# Nanobody design against a YdhG-like protein

The target was a YdhG-like domain-containing protein from Actinomycetes.

Target sequence: MRKQPVPVEVENYFDDLLPAARAVLYPVIDAVRDAMPPGYELGMHFGMPGWVIPLTRYPKTYNGQPLAYVSLAAQKNYHSLYLMGLYSNPARDAAFRAEWAATGRALNMGKSCLRFRSLADVDLDIIARTVAGTSVHDYLGEYERIKHPS

Starting nanobody, numbered sequentially: QVQLVESGGGSVQAGGSLRLSCAASGNTLSTYAMGWFRQAPGKEREGVAALSAEFGYTYYADSVKGRFTVSLDNAKNTVYLQMNSLKPEDTALYYCAAPDEDFPWFLQFRKDAVYWGQGTQVTVSA

Folding the sequences together gives this model.
């Protein structure tokens, strides 16, 4: 059983998707939600579903917005999964890319954004482990180091 | 490579208005989150306003909400900051910035901004 209900505004986002996009994104958001460490809160942020550290817990963000950890969007030509725990940590990013390469799947990823068109493009077990791998405590520590480098 | 050039700064009395422009050259940036930072003397640079046309997102710092409006003109590859009801505490050097990735948020990490303009001075007298 999922720990918290999906907010109505997130449900509405999915209800408005084309059926083909919904069929791809539901298994992805379910896997992410099941793996999500405690302290990240699901809602509509930046025009898409995502997990953030709320400003009530950490108000001192560089941009004044809640710190995003994972975000997911349907787009015109592909879907996007933003994995900020990789973006914040080069060692995690390198490990993720090596693990993905070992599956034989192509990886379509920028600095933080995994792009995919179908479930065949993604390995949900790798995504789930990646999402589970960065606690709020560790992510905030990494954020603070980047915000105040050297 | 992208070059960002701010303009439209100047001096104005409190309660006045100014419109800043940030013209981008090189690559088209209409899908990226772009926006404005400012830095007053002796203070850290702070985010002011940003937008992403791709995700339908705008952001405003609490101190400027209701007074500032950010917008994008795709044809001119230019981001604007309309500043109304200006206050002395709005005095700062204003920068535009853009990432090299299509982030939906504006500068969550310092390294998100790859391109910075030179800045344009805004001075608001009491």

None of these binders was made or assayed; all structures and binding effects are predictions.

## CDR3 and CDR2 at the target's strands and loops

Trial 1 made two CDR3 changes, Asp102Thr and Gln108Ala. Asp102 had formed a salt bridge with target Arg115, while Gln108 had hydrogen-bonded to target Tyr139 and the Ala68 backbone. Predicted affinity decreased sharply, and no reliable binding mode emerged. Losing the charge, the amide or both probably removed polar anchoring.

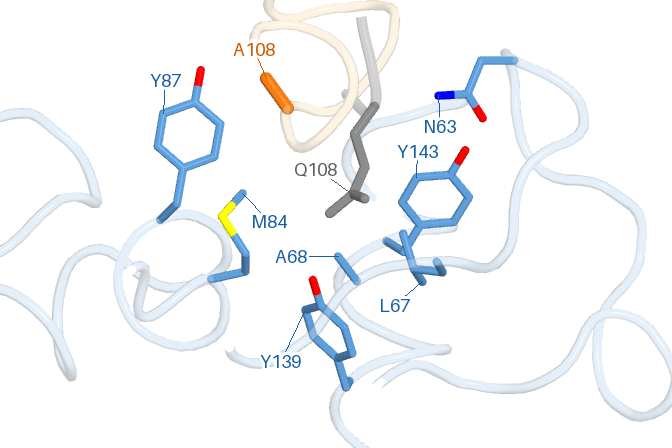
Gln108Ala near target Leu67, Ala68, Tyr139 and Tyr143, with the old side chain gray, the new one orange and target residues blue. Dashes in these pictures mark polar contacts in a single prediction; only those that persist from model to model count as bonds in the text.

Trial 2 combined Phe55Asp in CDR2 with Pro104Ala. Both original rings had rested against target Met48, with the proline also touching Phe46 and Tyr82. The pair was predicted to be strongly deleterious, and the binder could not be placed with confidence. A carboxylate probably suited this apolar patch poorly, and alanine may have loosened CDR3.

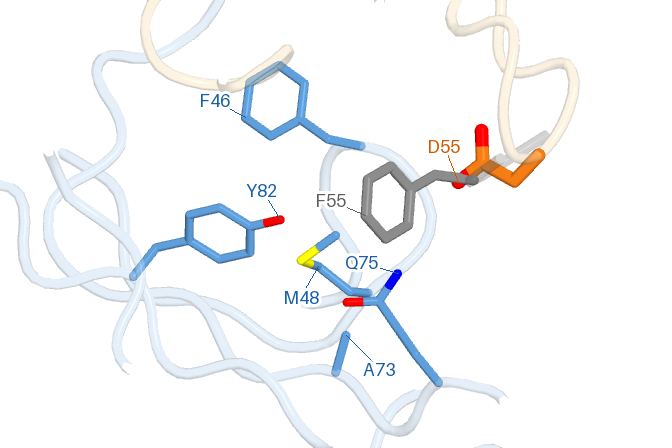
Phe55Asp, overlaid on the earlier design's pose, near target Met48 and Gln75.

Trial 3 introduced Tyr57Leu and Phe106Val. Tyr57 had leaned on target Phe46 and hydrogen-bonded to Gln65; the backbone of Phe106 had bonded to target Asn63. A large decrease in predicted affinity followed. No convincing complex was obtained, but smaller aliphatic groups may have failed to fill the space the rings vacated.

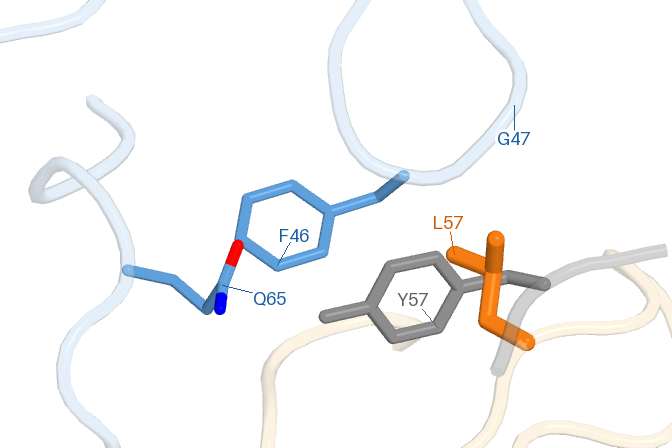
Tyr57Leu beside target Phe46, Gly47 and Gln65.

## CDR3 against the target's helices

Trial 4 paired Phe103Trp with Phe109Met. Phe103 had touched target Tyr87 and Ser112, while Phe109 had nestled among target Met84, Tyr87, Ser88, Tyr139, Tyr143 and Ile146. The combination was predicted to be neutral, so the starting design remained the incumbent. Tryptophan additionally reached target Tyr82 and Met84, whereas methionine kept only Tyr87, Tyr143 and Ile146. The gain and loss may have cancelled.

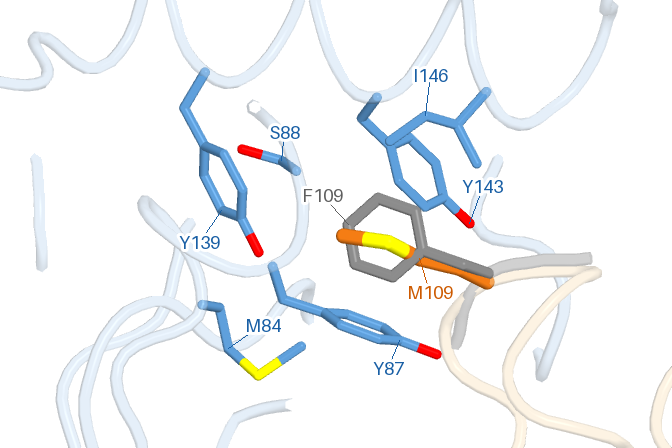
Phe109Met among target Met84, Tyr87, Tyr143 and Ile146.

In trial 5, Tyr57Arg replaced the ring beside target Phe46, and Phe109Ala removed the one lodged against the helices. Predicted affinity decreased steeply, leaving the binder's position uncertain. Alanine presumably could not supply the apolar bulk that methionine had offered, although the arginine might equally have been responsible.

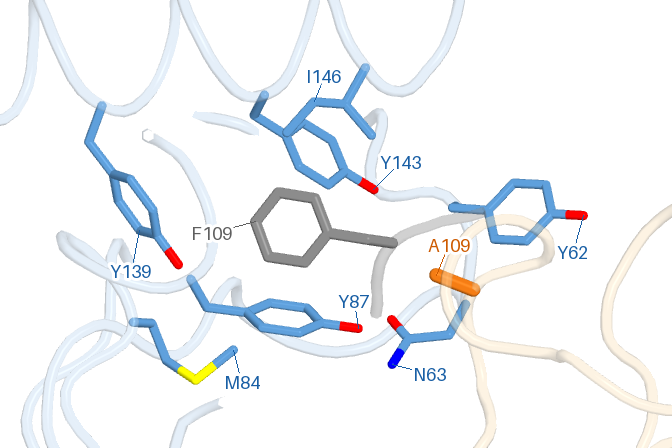
Phe109Ala, overlaid on the earlier design's pose, near target Met84, Tyr87 and Tyr143.

## Around target Met48 and Tyr87

Trial 6 made Phe55Leu and Asp112Glu. Phe55 had contacted target Met48 and Gln75, and Asp112 had hydrogen-bonded to target Tyr87. Predicted affinity increased, and both changes passed into the new incumbent. Leucine kept the Met48 contact, while glutamate retained the Tyr87 bond and added a salt bridge to target Lys111. Either the longer acid's reach or a better fit of leucine could have helped.

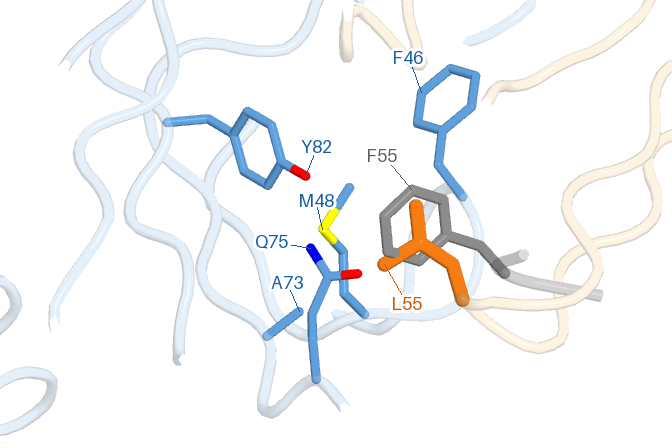
Phe55Leu near target Phe46, Met48 and Gln75.

Trial 7 put Tyr57Arg together with Phe103Ser. In the incumbent, Tyr57 lay against target Phe46 and Gly47, and Phe103 against target Met84, Tyr87 and Lys111. These changes were predicted to be highly deleterious. Without a dependable structure, the likeliest explanation was that polar side chains could not replace the aromatic packing.

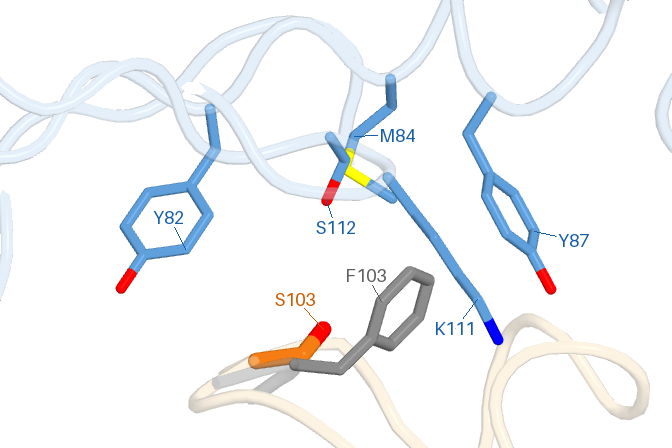
Phe103Ser near target Met84, Tyr87 and Lys111.

Trial 8 introduced Leu55Glu and Gln108Asn. Leu55 had touched target Met48, and Gln108 had hydrogen-bonded to the target backbone at Gln65, Pro66 and Ala68. Predicted affinity decreased greatly, with no well-defined docking. Charge beside Met48 may again have been costly, and the shorter amide may have fallen short of its partners.

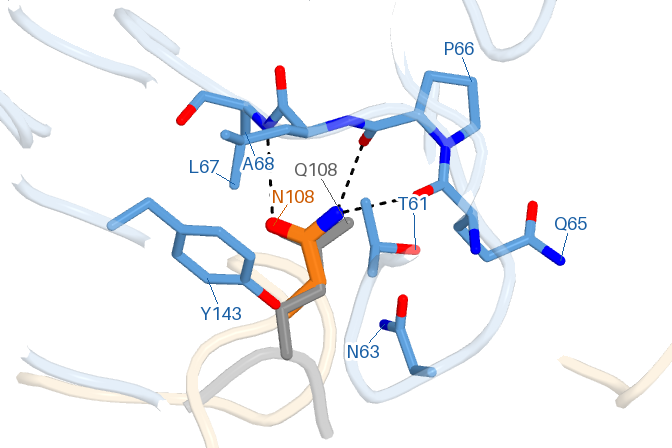
Gln108Asn beside target Gln65, Pro66, Leu67 and Ala68.

Trial 9 restored the ring beside target Met48 with Leu55Phe, and added Leu107Met, where leucine had touched target Asn63. The result was predicted to be deleterious. Phe55 regained target Gln75, but Met107 only grazed target Tyr62 and Asn63, and binder Asp102 lost its salt bridge. This was consistent with a preference for leucine at 55, though the methionine could also explain it.

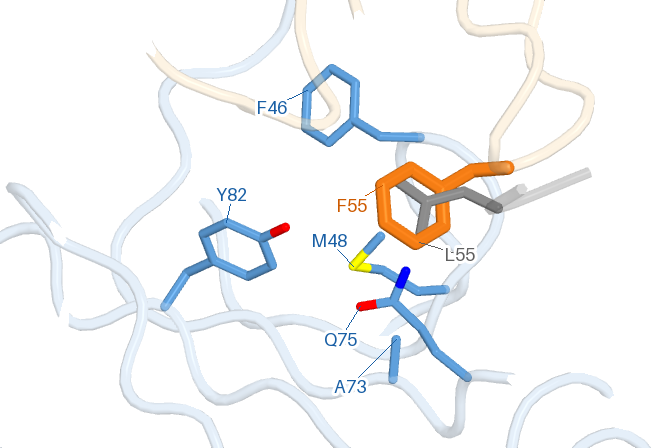
Leu55Phe near target Met48 and Gln75.

Trial 10 combined Tyr59Phe and Glu112Phe. Tyr59 had hydrogen-bonded to the backbone of target Asn63, while Glu112 had engaged target Tyr87 and Lys111. There was a large decrease in predicted affinity. Phe59 settled against target Phe46, and Phe112 against target Met84, Tyr87 and Lys111, but this packing apparently did not repay the lost hydrogen bonds and salt bridge.

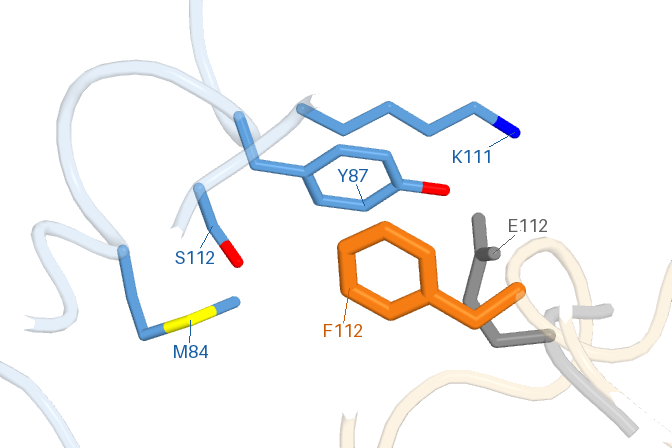
Glu112Phe near target Met84, Tyr87 and Lys111.

## Between target Tyr62 and the C-terminal helix

Trial 11 made Leu107Ile and Phe109Pro, replacing contacts with target Asn63 and the helical pocket, respectively. Together they were predicted to be severely deleterious. The binder shifted, with Ile107 meeting target Phe46 and Ala68, and Pro109 touching only target Tyr143. Proline probably left the pocket underfilled and may have distorted the loop.

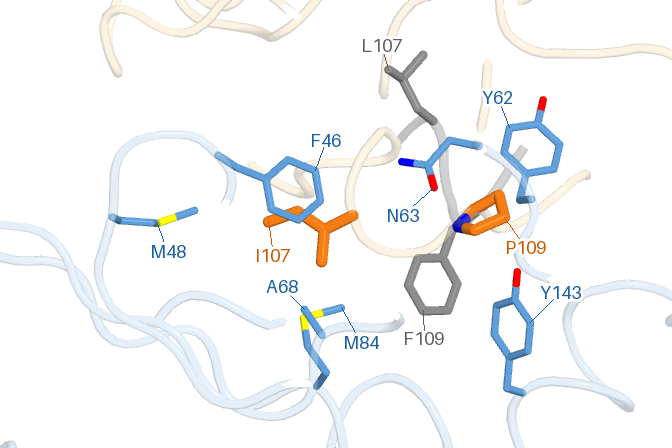
Phe109Pro and Leu107Ile near target Phe46, Asn63, Ala68 and Tyr143.

Trial 12 shortened two side chains through Leu55Ala and Gln108Ser. The originals had reached target Met48 and the target backbone from Gln65 to Ala68. Predicted affinity decreased sharply, and the modelling settled on no trustworthy arrangement. One or both replacements were probably too short to make those contacts.

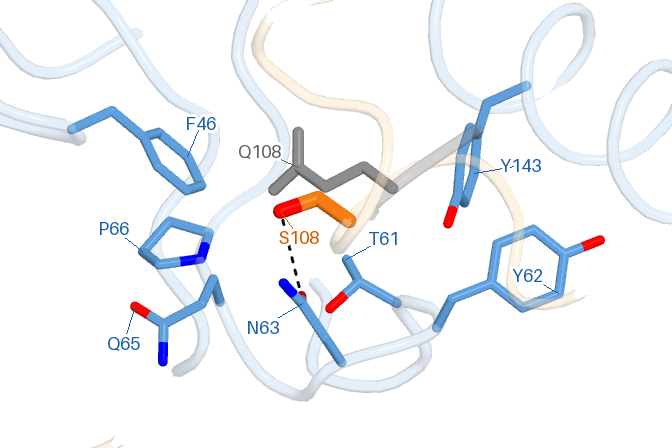
Gln108Ser near target Asn63, Gln65, Pro66 and Tyr143.

Trial 13 joined Arg110Pro to the reversion Glu112Asp. Arg110 had rested on target Tyr62, and Glu112 had paired with target Lys111. The changes were predicted to be beneficial, and this variant became the incumbent.

The binder repositioned, with Pro110 contacting target Tyr62 and Lys147. Its framework also engaged Tyr62, through Phe37 packing and a backbone hydrogen bond from binder Gly47. Asp112 kept the bond to target Tyr87 without the salt bridge, which thus appeared dispensable here. Proline may have stiffened CDR3 in a favorable shape, but its effect was not isolated.

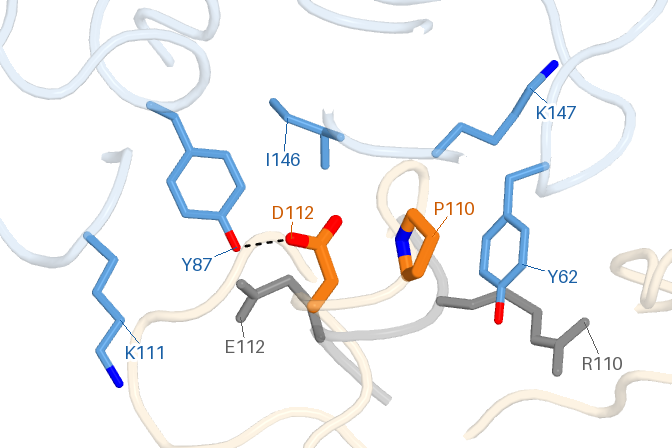
Glu112Asp and Arg110Pro near target Tyr62, Tyr87, Lys111 and Lys147.

## The target's Phe46 patch and helical face

Trial 14 made Tyr57Met and Asp112Ile. Tyr57 had covered target Phe46 and Gly47, and Asp112 had bonded to target Tyr87. Predicted affinity decreased greatly. In a shifted complex, methionine kept the tyrosine's partners and added target Met48, while isoleucine touched target Tyr87 and Lys111 without a hydrogen bond. Losing that bond or the aromatic ring probably outweighed the added packing.

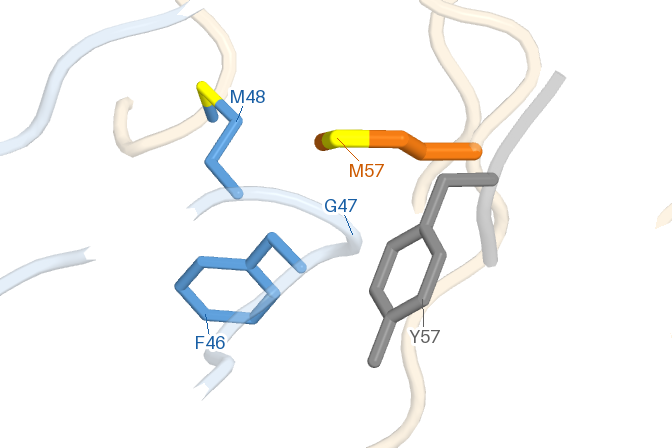
Tyr57Met beside target Phe46, Gly47 and Met48.

Trial 15 paired Gln108Asn with Phe109Tyr. Gln108 had bonded to target Tyr139 and the Ala68 backbone, while Phe109 had filled the helical pocket. This pair was predicted to be strongly deleterious. Tyr109 preserved the packing and gained a bond to target Tyr139, but Asn108 switched to target Tyr62 and Asn63. Loss of the glutamine's network was a plausible cause, although burying the new hydroxyl might also have carried a cost.

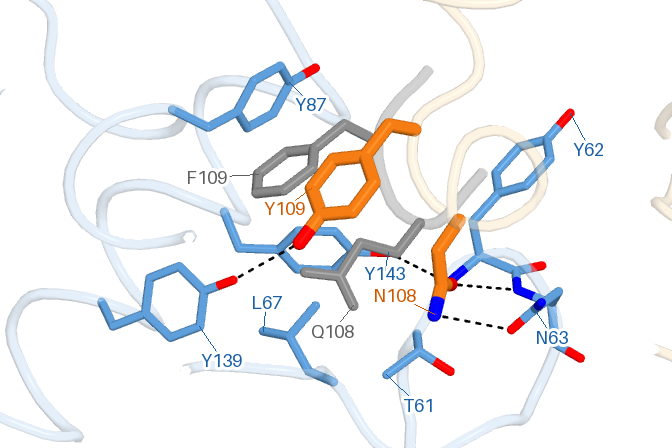
Gln108Asn and Phe109Tyr near target Tyr62, Asn63, Tyr139 and Tyr143.

Trial 16 introduced Tyr57Phe and Phe106Trp. Tyr57 had contacted target Phe46 and Gly47, and Phe106 by now sat among target Phe46, Met48, Tyr82 and Met84. Predicted affinity decreased steeply. The binder moved, Phe57 retained only Phe46, and Trp106 made no lasting contact with the target, suggesting that the indole was too bulky for the site.

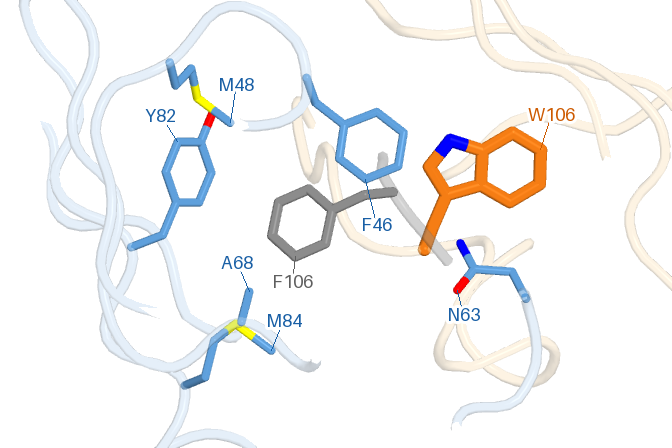
Phe106Trp near target Phe46, Met48, Tyr82 and Met84.

## The interface as a whole

The best design came from trial 13 and differed from the start by Phe55Leu and Arg110Pro. Its predicted affinity was far higher than the starting nanobody's, although confidence in the modelled interface was only moderate.

Final sequence: QVQLVESGGGSVQAGGSLRLSCAASGNTLSTYAMGWFRQAPGKEREGVAALSAELGYTYYADSVKGRFTVSLDNAKNTVYLQMNSLKPEDTALYYCAAPDEDFPWFLQFPKDAVYWGQGTQVTVSA

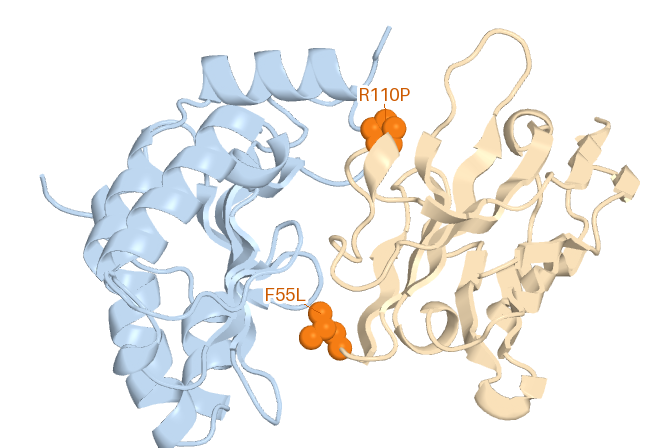
The final complex, with the target pale blue, the binder pale orange and the changed side chains, Leu55 and Pro110, as orange spheres.

The predictions favored a binder whose CDR3 carried most of the interface: Phe106 on the target's Phe46 and Met48 patch, Phe109 against the helices, and an aromatic residue at 103 beside target Tyr87. Gln108 supplied an amide long enough to reach target Ala68 and Tyr139, and an acid at 112 bonded to target Tyr87. Around this core they favored Pro110 beside target Tyr62, leucine at 55 and tyrosines at 57 and 59.

Because every change came with a partner, individual preferences remained inferences. With that caveat, the predictions argued against charge at binder positions 55 or 57, a shorter side chain at 108, small residues at 103 or 109, valine or tryptophan at 106, and an apolar residue at 112.